# Side-chain requirements for a minibinder against a bacterial molybdopterin synthase catalytic subunit

The surface that the binder covers on the bacterial molybdopterin synthase catalytic subunit consists of a long strand near the C-terminus and a neighbouring loop. The strand is largely polar and charged before it ends in a run of aliphatic residues. The binder is a 93-residue miniprotein.

Target sequence: MIEITKKPISVDKVIGSVKSDGSGCVVTYIGLIRNNSQGRPVLTVEYEDSEGNAKNTLQDIADEAGRRWQIENIALSHRIGILKVGEINLIVAVASAHRKEGFAACQYAIDRFKQSLPTRKTESYQEIILLKDSKV

Starting binder sequence: MKVKEGENWRIFVLDFEKAKSKEATLEELRRDMKEVEKISAEFLSKKDMEFILRILEKRVREGGVIGITILIVRLKNGDVLVILEIVREFKNQ

In silico complex, binder last:
Amino acid sequence: MIEITKKPISVDKVIGSVKSDGSGCVVTYIGLIRNNSQGRPVLTVEYEDSEGNAKNTLQDIADEAGRRWQIENIALSHRIGILKVGEINLIVAVASAHRKEGFAACQYAIDRFKQSLPTRKTESYQEIILLKDSKV
Amino acid sequence: MKVKEGENWRIFVLDFEKAKSKEATLEELRRDMKEVEKISAEFLSKKDMEFILRILEKRVREGGVIGITILIVRLKNGDVLVILEIVREFKNQ
């Protein structure tokens, strides 16, 4: 399952998509929007598929993960649009017979996602200034 | 730059997406803030505008800034609330 969606990502749907009778485990990464970036409180984060190739980039990552490790299945689901703190921006789920391959493939997929930057990421944050009337 | 005005508020939307460097963004910011100062003179002193400009220049020098929205609101007690919404783009690591 390779998904680019504007809707909230269903954890159960992604995990369910990779399960198989040959799987002894499912290794899952859940990427969240944090309340802080470089010491500033984050208001929102936006992801845009500006080049229209985000799904193909995720598919390439998944294909290479399956070539490098003996895994049963892999899913990558990325939410795009405007996200708030605490919302899920990425799920990677890897089903494998044994945990070592699952962790390795999952780590690889996460690292490749961050390196490839398949979507444009922008953050907004606020600074609030109160200027008092000093004509006392 | 886009501008909206009300009786006791101003909104300025500064767009730097076409700026090709930090230095170009700073030049555009300084130019835009001269217009912000003119349009906001009813609410903000020159000293207050200089303070706001220094904050925004620092944020632009930190990198990645592609947009700034400035909301200025005059409160009933005479105080002025300034809200700066800063938008940053993240590129390769």

All structures and binding outcomes here are predicted by computer from a modelled interface, and none is measured.

In the starting design, the binder's fourth strand pairs with the target strand. Binder V80, V82, L84, I86, R88 and the following loop's F90 form backbone hydrogen bonds with target L131, I129, E127, Y125, E123 and K121, respectively. The binder's second helix lies alongside, reaching target R40, E127, I129 and L131. Each step mutates the running best and is compared with it.

## Step 1. E17Y and L84K

Binder E17, in a loop, forms a salt bridge with target R120, while L84 rests against target E127 and I129. With both mutated, predicted binding is weaker, and the starting design is retained.

Y17 only grazes R120. K84 keeps its backbone bond and gains a salt bridge to E127, but leaves I129. Either the lost R120 bridge or the lost hydrophobic contact could be responsible.

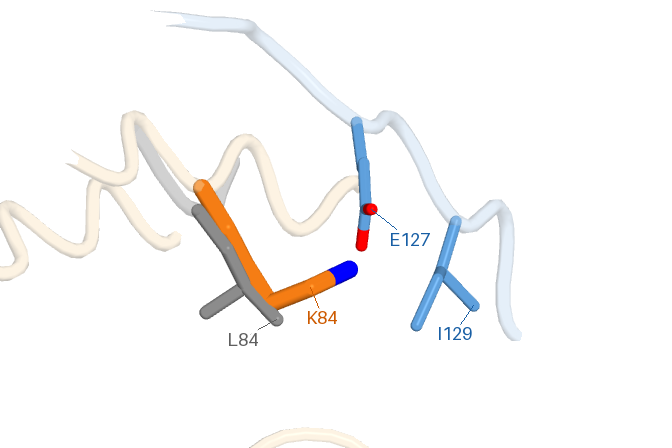
L84K beside target E127 and I129, with the old side chain gray, the new one orange and target residues blue. Each close-up shows one of several predicted models, with close polar atoms joined by dashes; only those that persist from model to model count as bonds in the text.

## Step 2. L81E and F90Y

Binder L81, on the pairing strand, makes marginal contact with target I128 and I129, and F90 lies against target E123. Predicted binding is stronger, and both mutations enter the running best.

E81 packs against I128, while Y90 adds side-chain contact with target K121. Tyrosine's hydroxyl may suit these charged surroundings, although neither mutation is tested alone.

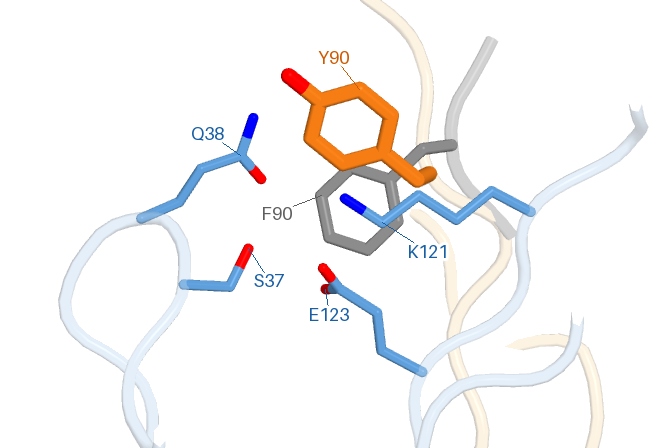
F90Y with target S37, Q38, K121 and E123.

## Step 3. R59N, D79Y and L84D

On the binder's second helix, R59 forms a salt bridge with target E127. On its strand, D79 touches target K132 and hydrogen-bonds to the D133 backbone, and L84 contacts target I129. Predicted binding becomes far weaker, so the mutations are dropped.

The variant cannot be placed reliably. Aspartate at 84 would put negative charge near E127 and remove hydrophobic contact, one plausible cause among several.

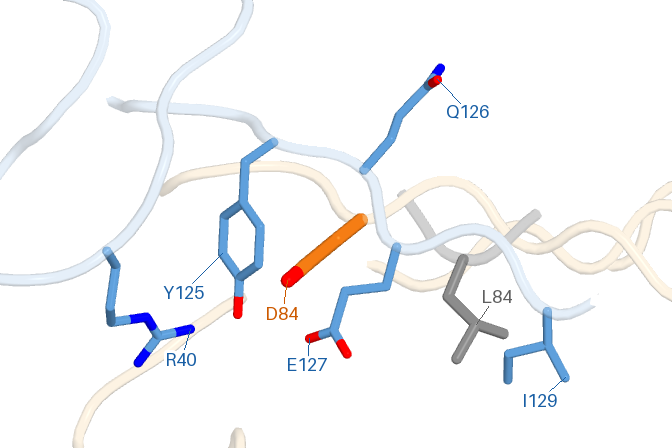
L84D laid onto the earlier design's pose, near target R40, Y125, E127 and I129.

## Step 4. D32I and R88Y

Binder D32, in the first helix, has no consistent target contact. Binder R88 hydrogen-bonds to target Q38, forms a salt bridge with E123, and lies against Y125 and the like-charged R40. Predicted binding is essentially unchanged, and the running best stands.

I32 also makes no lasting contact. Y88 packs against R40, E123 and Y125 and hydrogen-bonds to E123. Relief of charge repulsion may offset the lost salt bridge.

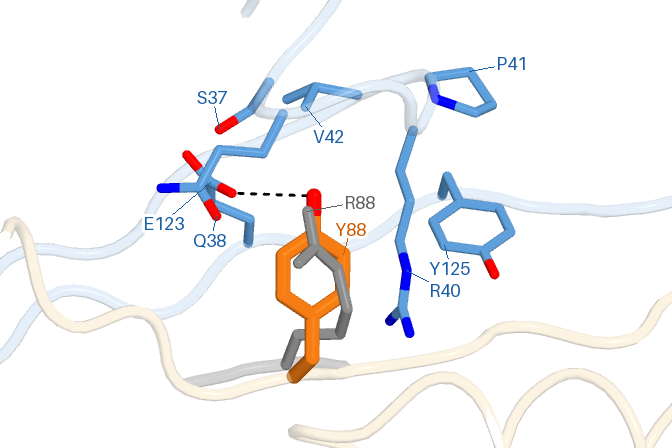
R88Y among target Q38, R40, E123 and Y125.

## Step 5. R59A, D79T and E85P

Binder R59 pairs with target E127, D79 meets target K132 and D133, and the strand residue E85 hydrogen-bonds to target S124 and touches Q126. The result is much weaker predicted binding, and nothing is kept.

No dependable complex emerges. Proline may distort the pairing strand, but the changes at 59 and 79 could also contribute.

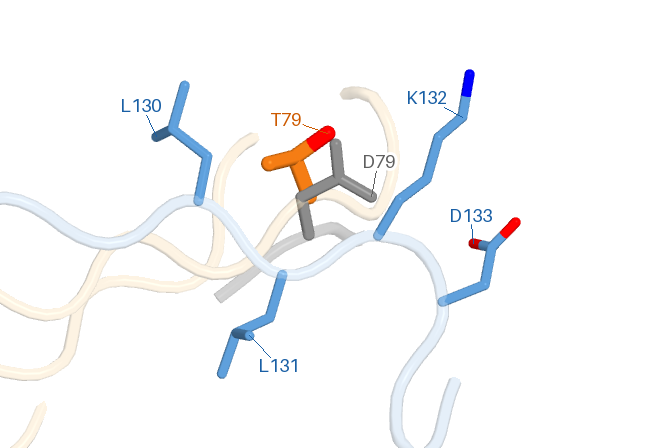
D79T near target L130, L131, K132 and D133.

## Step 6. I52Y and D79L

Binder I52, in the second helix, just brushes target I129, while D79 contacts target K132 and D133. Predicted binding is far weaker, and the pair is discarded.

The binder's position is again uncertain. Every variant replacing D79 shares this result, suggesting that the aspartate matters. It never changes alone, however, and a bulky Y52 could itself disturb packing.

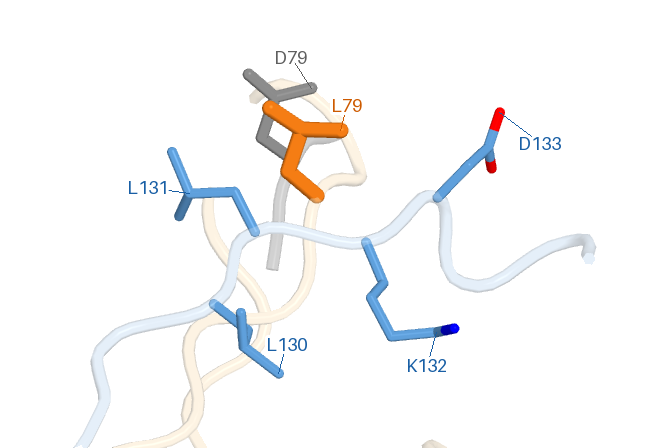
D79L alongside target L130, L131, K132 and D133.

## Step 7. D48G and R88Y

Binder D48, in the second helix, touches target L131 and hydrogen-bonds to S134. Binder R88 meets target Q38, R40, E123 and Y125. Predicted binding stays about level, and neither mutation is adopted.

G48 loses its hold on the target, while Y88 packs against R40 and Y125. Since R88Y also appears in the neutral step 4, the contacts of D48 seem dispensable.

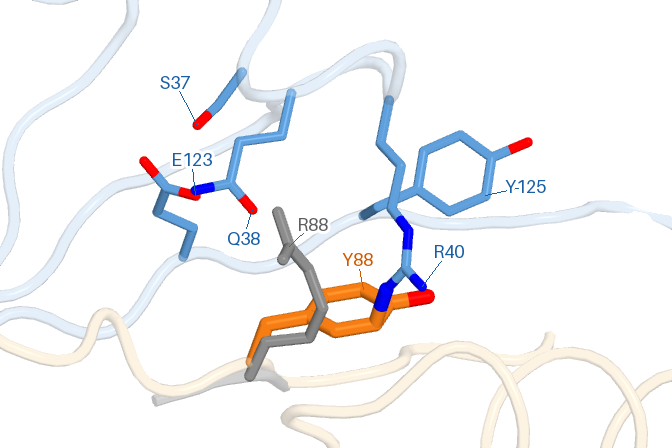
R88Y with target S37, Q38, R40, E123 and Y125.

## Step 8. V82M, R88Y and E89Q

Along the binder strand, V82 and R88 pair with target I129 and E123, and E89 forms a salt bridge with target R120. These mutations make predicted binding much weaker and are rejected.

The binder adopts a different pose. M82 pairs with target L131 and Y88 with Y125, a register shift of two residues, while Q89 meets target T122 and S124. Y88 preserves the register elsewhere, so V82M, E89Q or the combination is the likelier cause.

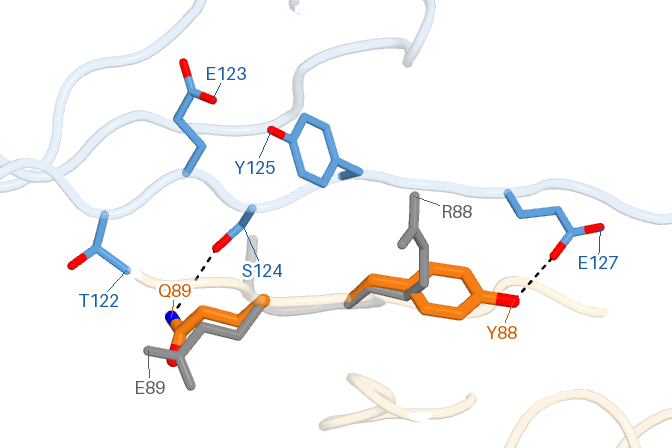
R88Y and E89Q near target T122, S124, Y125 and E127, with the old binder laid onto the new pose.

## Step 9. R88W

Binder R88 bridges to target E123 and contacts Q38 and Y125, but sits close to the positive target R40. Tryptophan gives stronger predicted binding and joins the running best.

W88 packs against target R40, P41, E123, S124 and Y125, keeps the backbone pairing and forms a further hydrogen bond to E123. Tyrosine also removes the positive charge without a gain, so the broader indole surface probably explains the benefit.

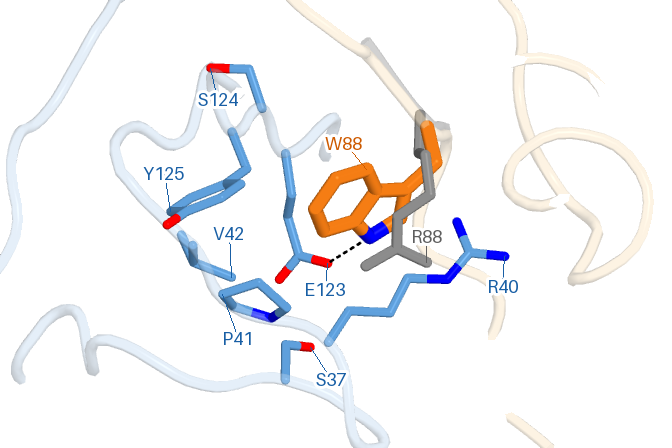
R88W among target R40, P41, V42, E123, S124 and Y125.

## Step 10. D48S, R59H and E85H

Binder D48 touches target L131, R59 bridges to target E127, and E85 rests on target Q126. Predicted binding is stronger with these replacements, and all three are carried forward.

S48 scarcely reaches L131. H59 hydrogen-bonds to E127 and makes a backbone hydrogen bond with target R40, while H85 adds a hydrogen bond to Q126. Histidine at 59 may engage E127 with less positive charge near R40, but the individual contributions are unresolved.

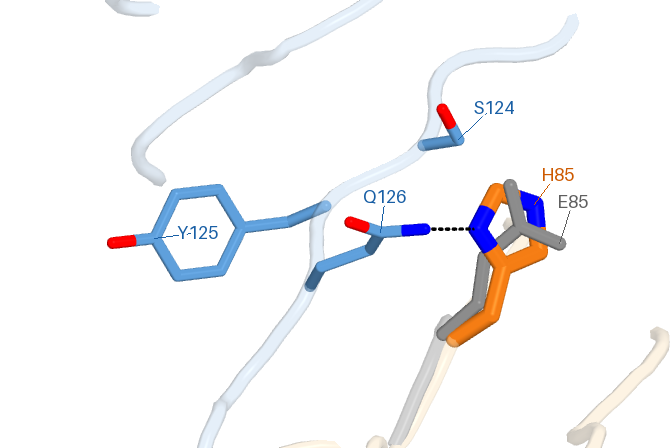
E85H opposite target S124, Y125 and Q126.

## Step 11. H85N

Binder H85 both packs against and hydrogen-bonds to target Q126. Asparagine leaves predicted binding much the same, so histidine stays.

N85 keeps the packing without the hydrogen bond, suggesting that this bond contributes little.

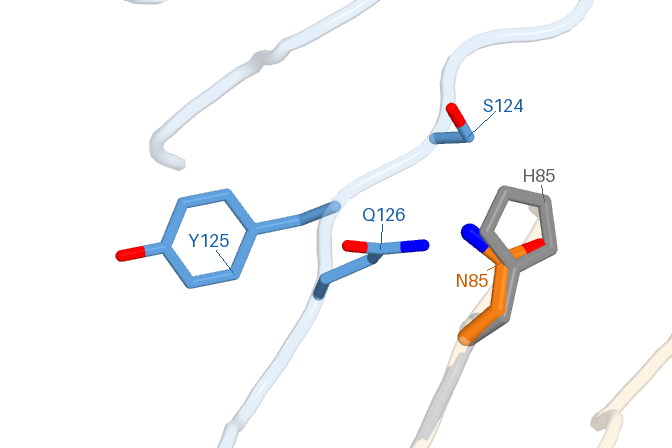
H85N beside target S124, Y125 and Q126.

## Step 12. V80I, I86R and W88S

Binder V80 and I86 pair with target L131 and Y125, and W88 covers target R40, V42 and E123 through Y125. Far weaker predicted binding follows, leaving the running best in place.

No reliable arrangement is found. Serine would remove the broad aromatic contact, and arginine at 86 might bring positive charge toward R40.

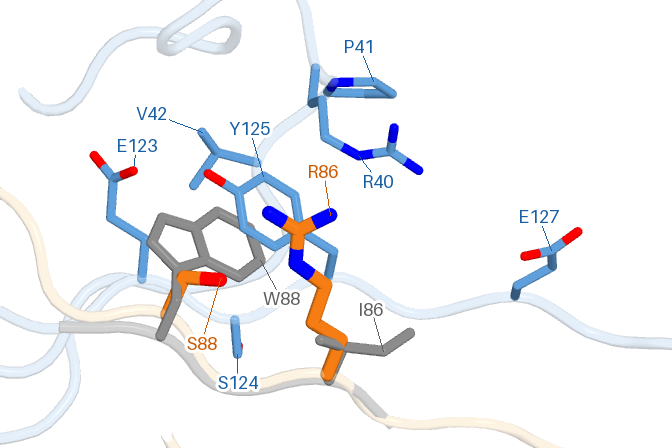
W88S and I86R with target R40, V42, E123, Y125 and E127.

## Step 13. V80N and I83T

Binder V80 pairs with target L131, and I83, on the same strand, packs against target Q126. Predicted binding weakens sharply, and both mutations are set aside.

The complex is too uncertain to yield contacts. Both replacements are more polar, and asparagine favors strands less than valine does, so the pairing strand may be destabilized.

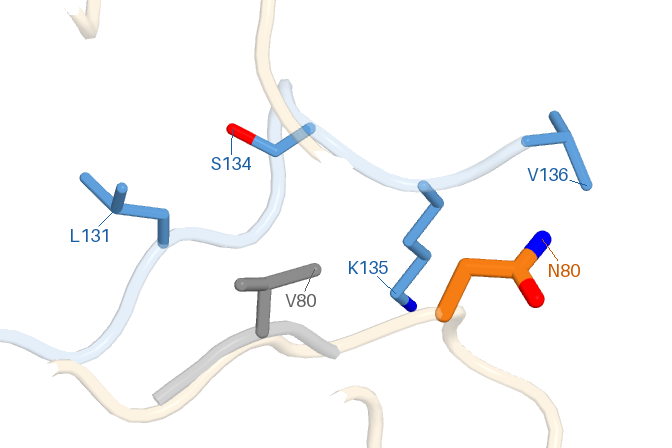
V80N laid onto the earlier design's pose, near target L131, S134, K135 and V136.

## Step 14. V80I

Binder V80, the backbone partner of target L131, now changes alone. There is no appreciable change in predicted binding, and valine is retained.

I80 makes the same backbone bond, consistent with either branched hydrophobic residue fitting here. This points to I86R, W88S or both as the source of the loss in step 12.

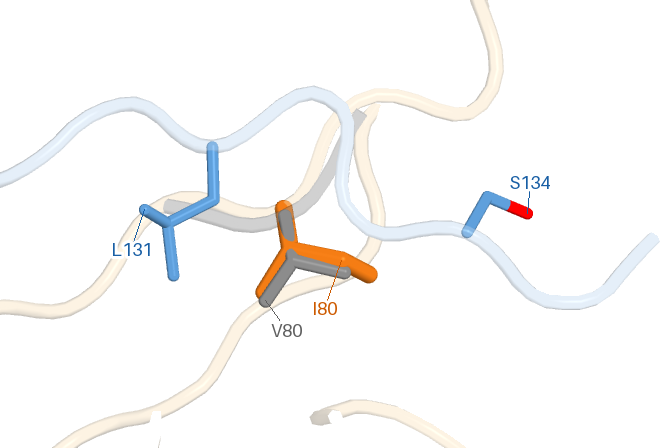
V80I next to target L131 and S134.

## Step 15. H59R and W88Y

Binder H59 bonds with target R40 and E127, while W88 spans target R40, V42 and E123 through Y125. Predicted binding is much weaker, and the running best is kept.

R59 regains the E127 salt bridge but lacks the bond to R40, and Y88 misses V42 and S124. Binder I55 and E62 also lose packing against the target. The helix and aromatic patch may loosen together, though neither mutation can be blamed alone.

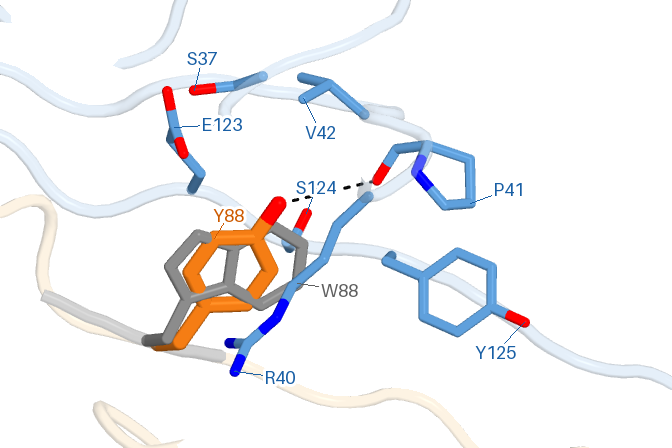
W88Y amid target R40, V42, E123, S124 and Y125.

## Step 16. E62N

Binder E62, in the second helix, engages target R40 through packing, a backbone hydrogen bond and a salt bridge. Predicted binding holds roughly steady, and glutamate remains.

N62 preserves everything except the salt bridge, so the charge appears unnecessary.

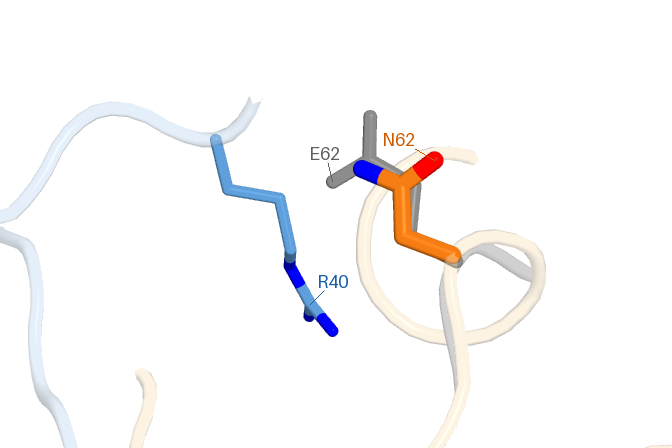
E62N beside target R40.

## Step 17. H85T

Binder H85 lies against target Q126 and hydrogen-bonds to it. With threonine, predicted binding is comparable, and the mutation is not taken up.

T85 reproduces both contacts, implying that a small polar residue suffices.

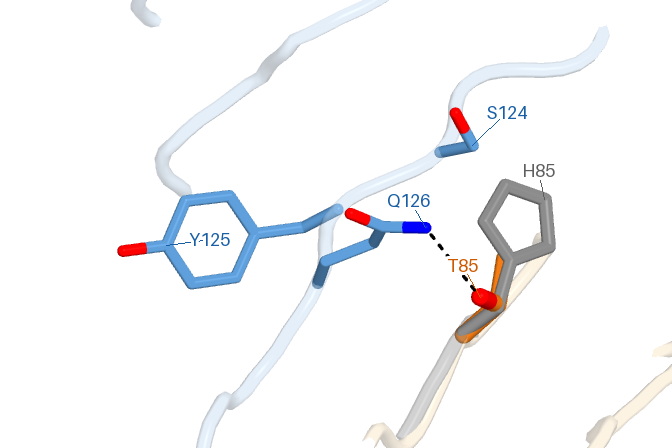
H85T facing target S124, Y125 and Q126.

## The best design and what the target favors

The best design is that of step 10, carrying D48S, R59H, L81E, E85H, R88W and F90Y. Its interface is modelled with confidence, and its predicted binding is far stronger than that of the starting design.

Final binder sequence: MKVKEGENWRIFVLDFEKAKSKEATLEELRRDMKEVEKISAEFLSKKSMEFILRILEKHVREGGVIGITILIVRLKNGDVEVILHIVWEYKNQ

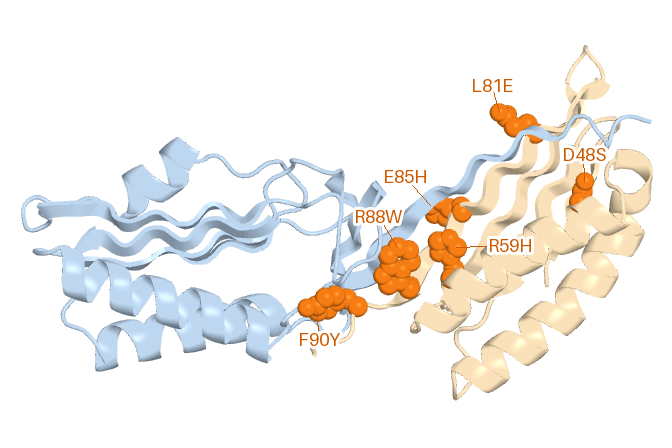
The whole final complex, with the target pale blue, the binder pale orange and side chains that differ from the start as orange spheres.

The predictions favor a binder whose residues 80 to 90 pair in register with target L131 back to K121. The best design keeps hydrophobic side chains at 80, 82, 83, 84 and 86, and isoleucine serves as well as valine at 80. The clearest preference is tryptophan at binder 88, spanning the target's R40 loop and E123 through Y125. Histidine at binder 59, glutamate at 81 and tyrosine at 90 belong to favorable combinations, though none is isolated. Binder 85 accepts histidine, asparagine or threonine, 62 tolerates a neutral amide, and 48 appears permissive.

The predictions argue against proline in the pairing strand, charge at binder 84 or 86, polar replacements at 80 and 83, and a small residue at 88. They also favor retaining binder D79 near target K132, and binder E17 and E89 opposite target R120. These cautions all rest on combined mutations and are less certain than the preference for tryptophan.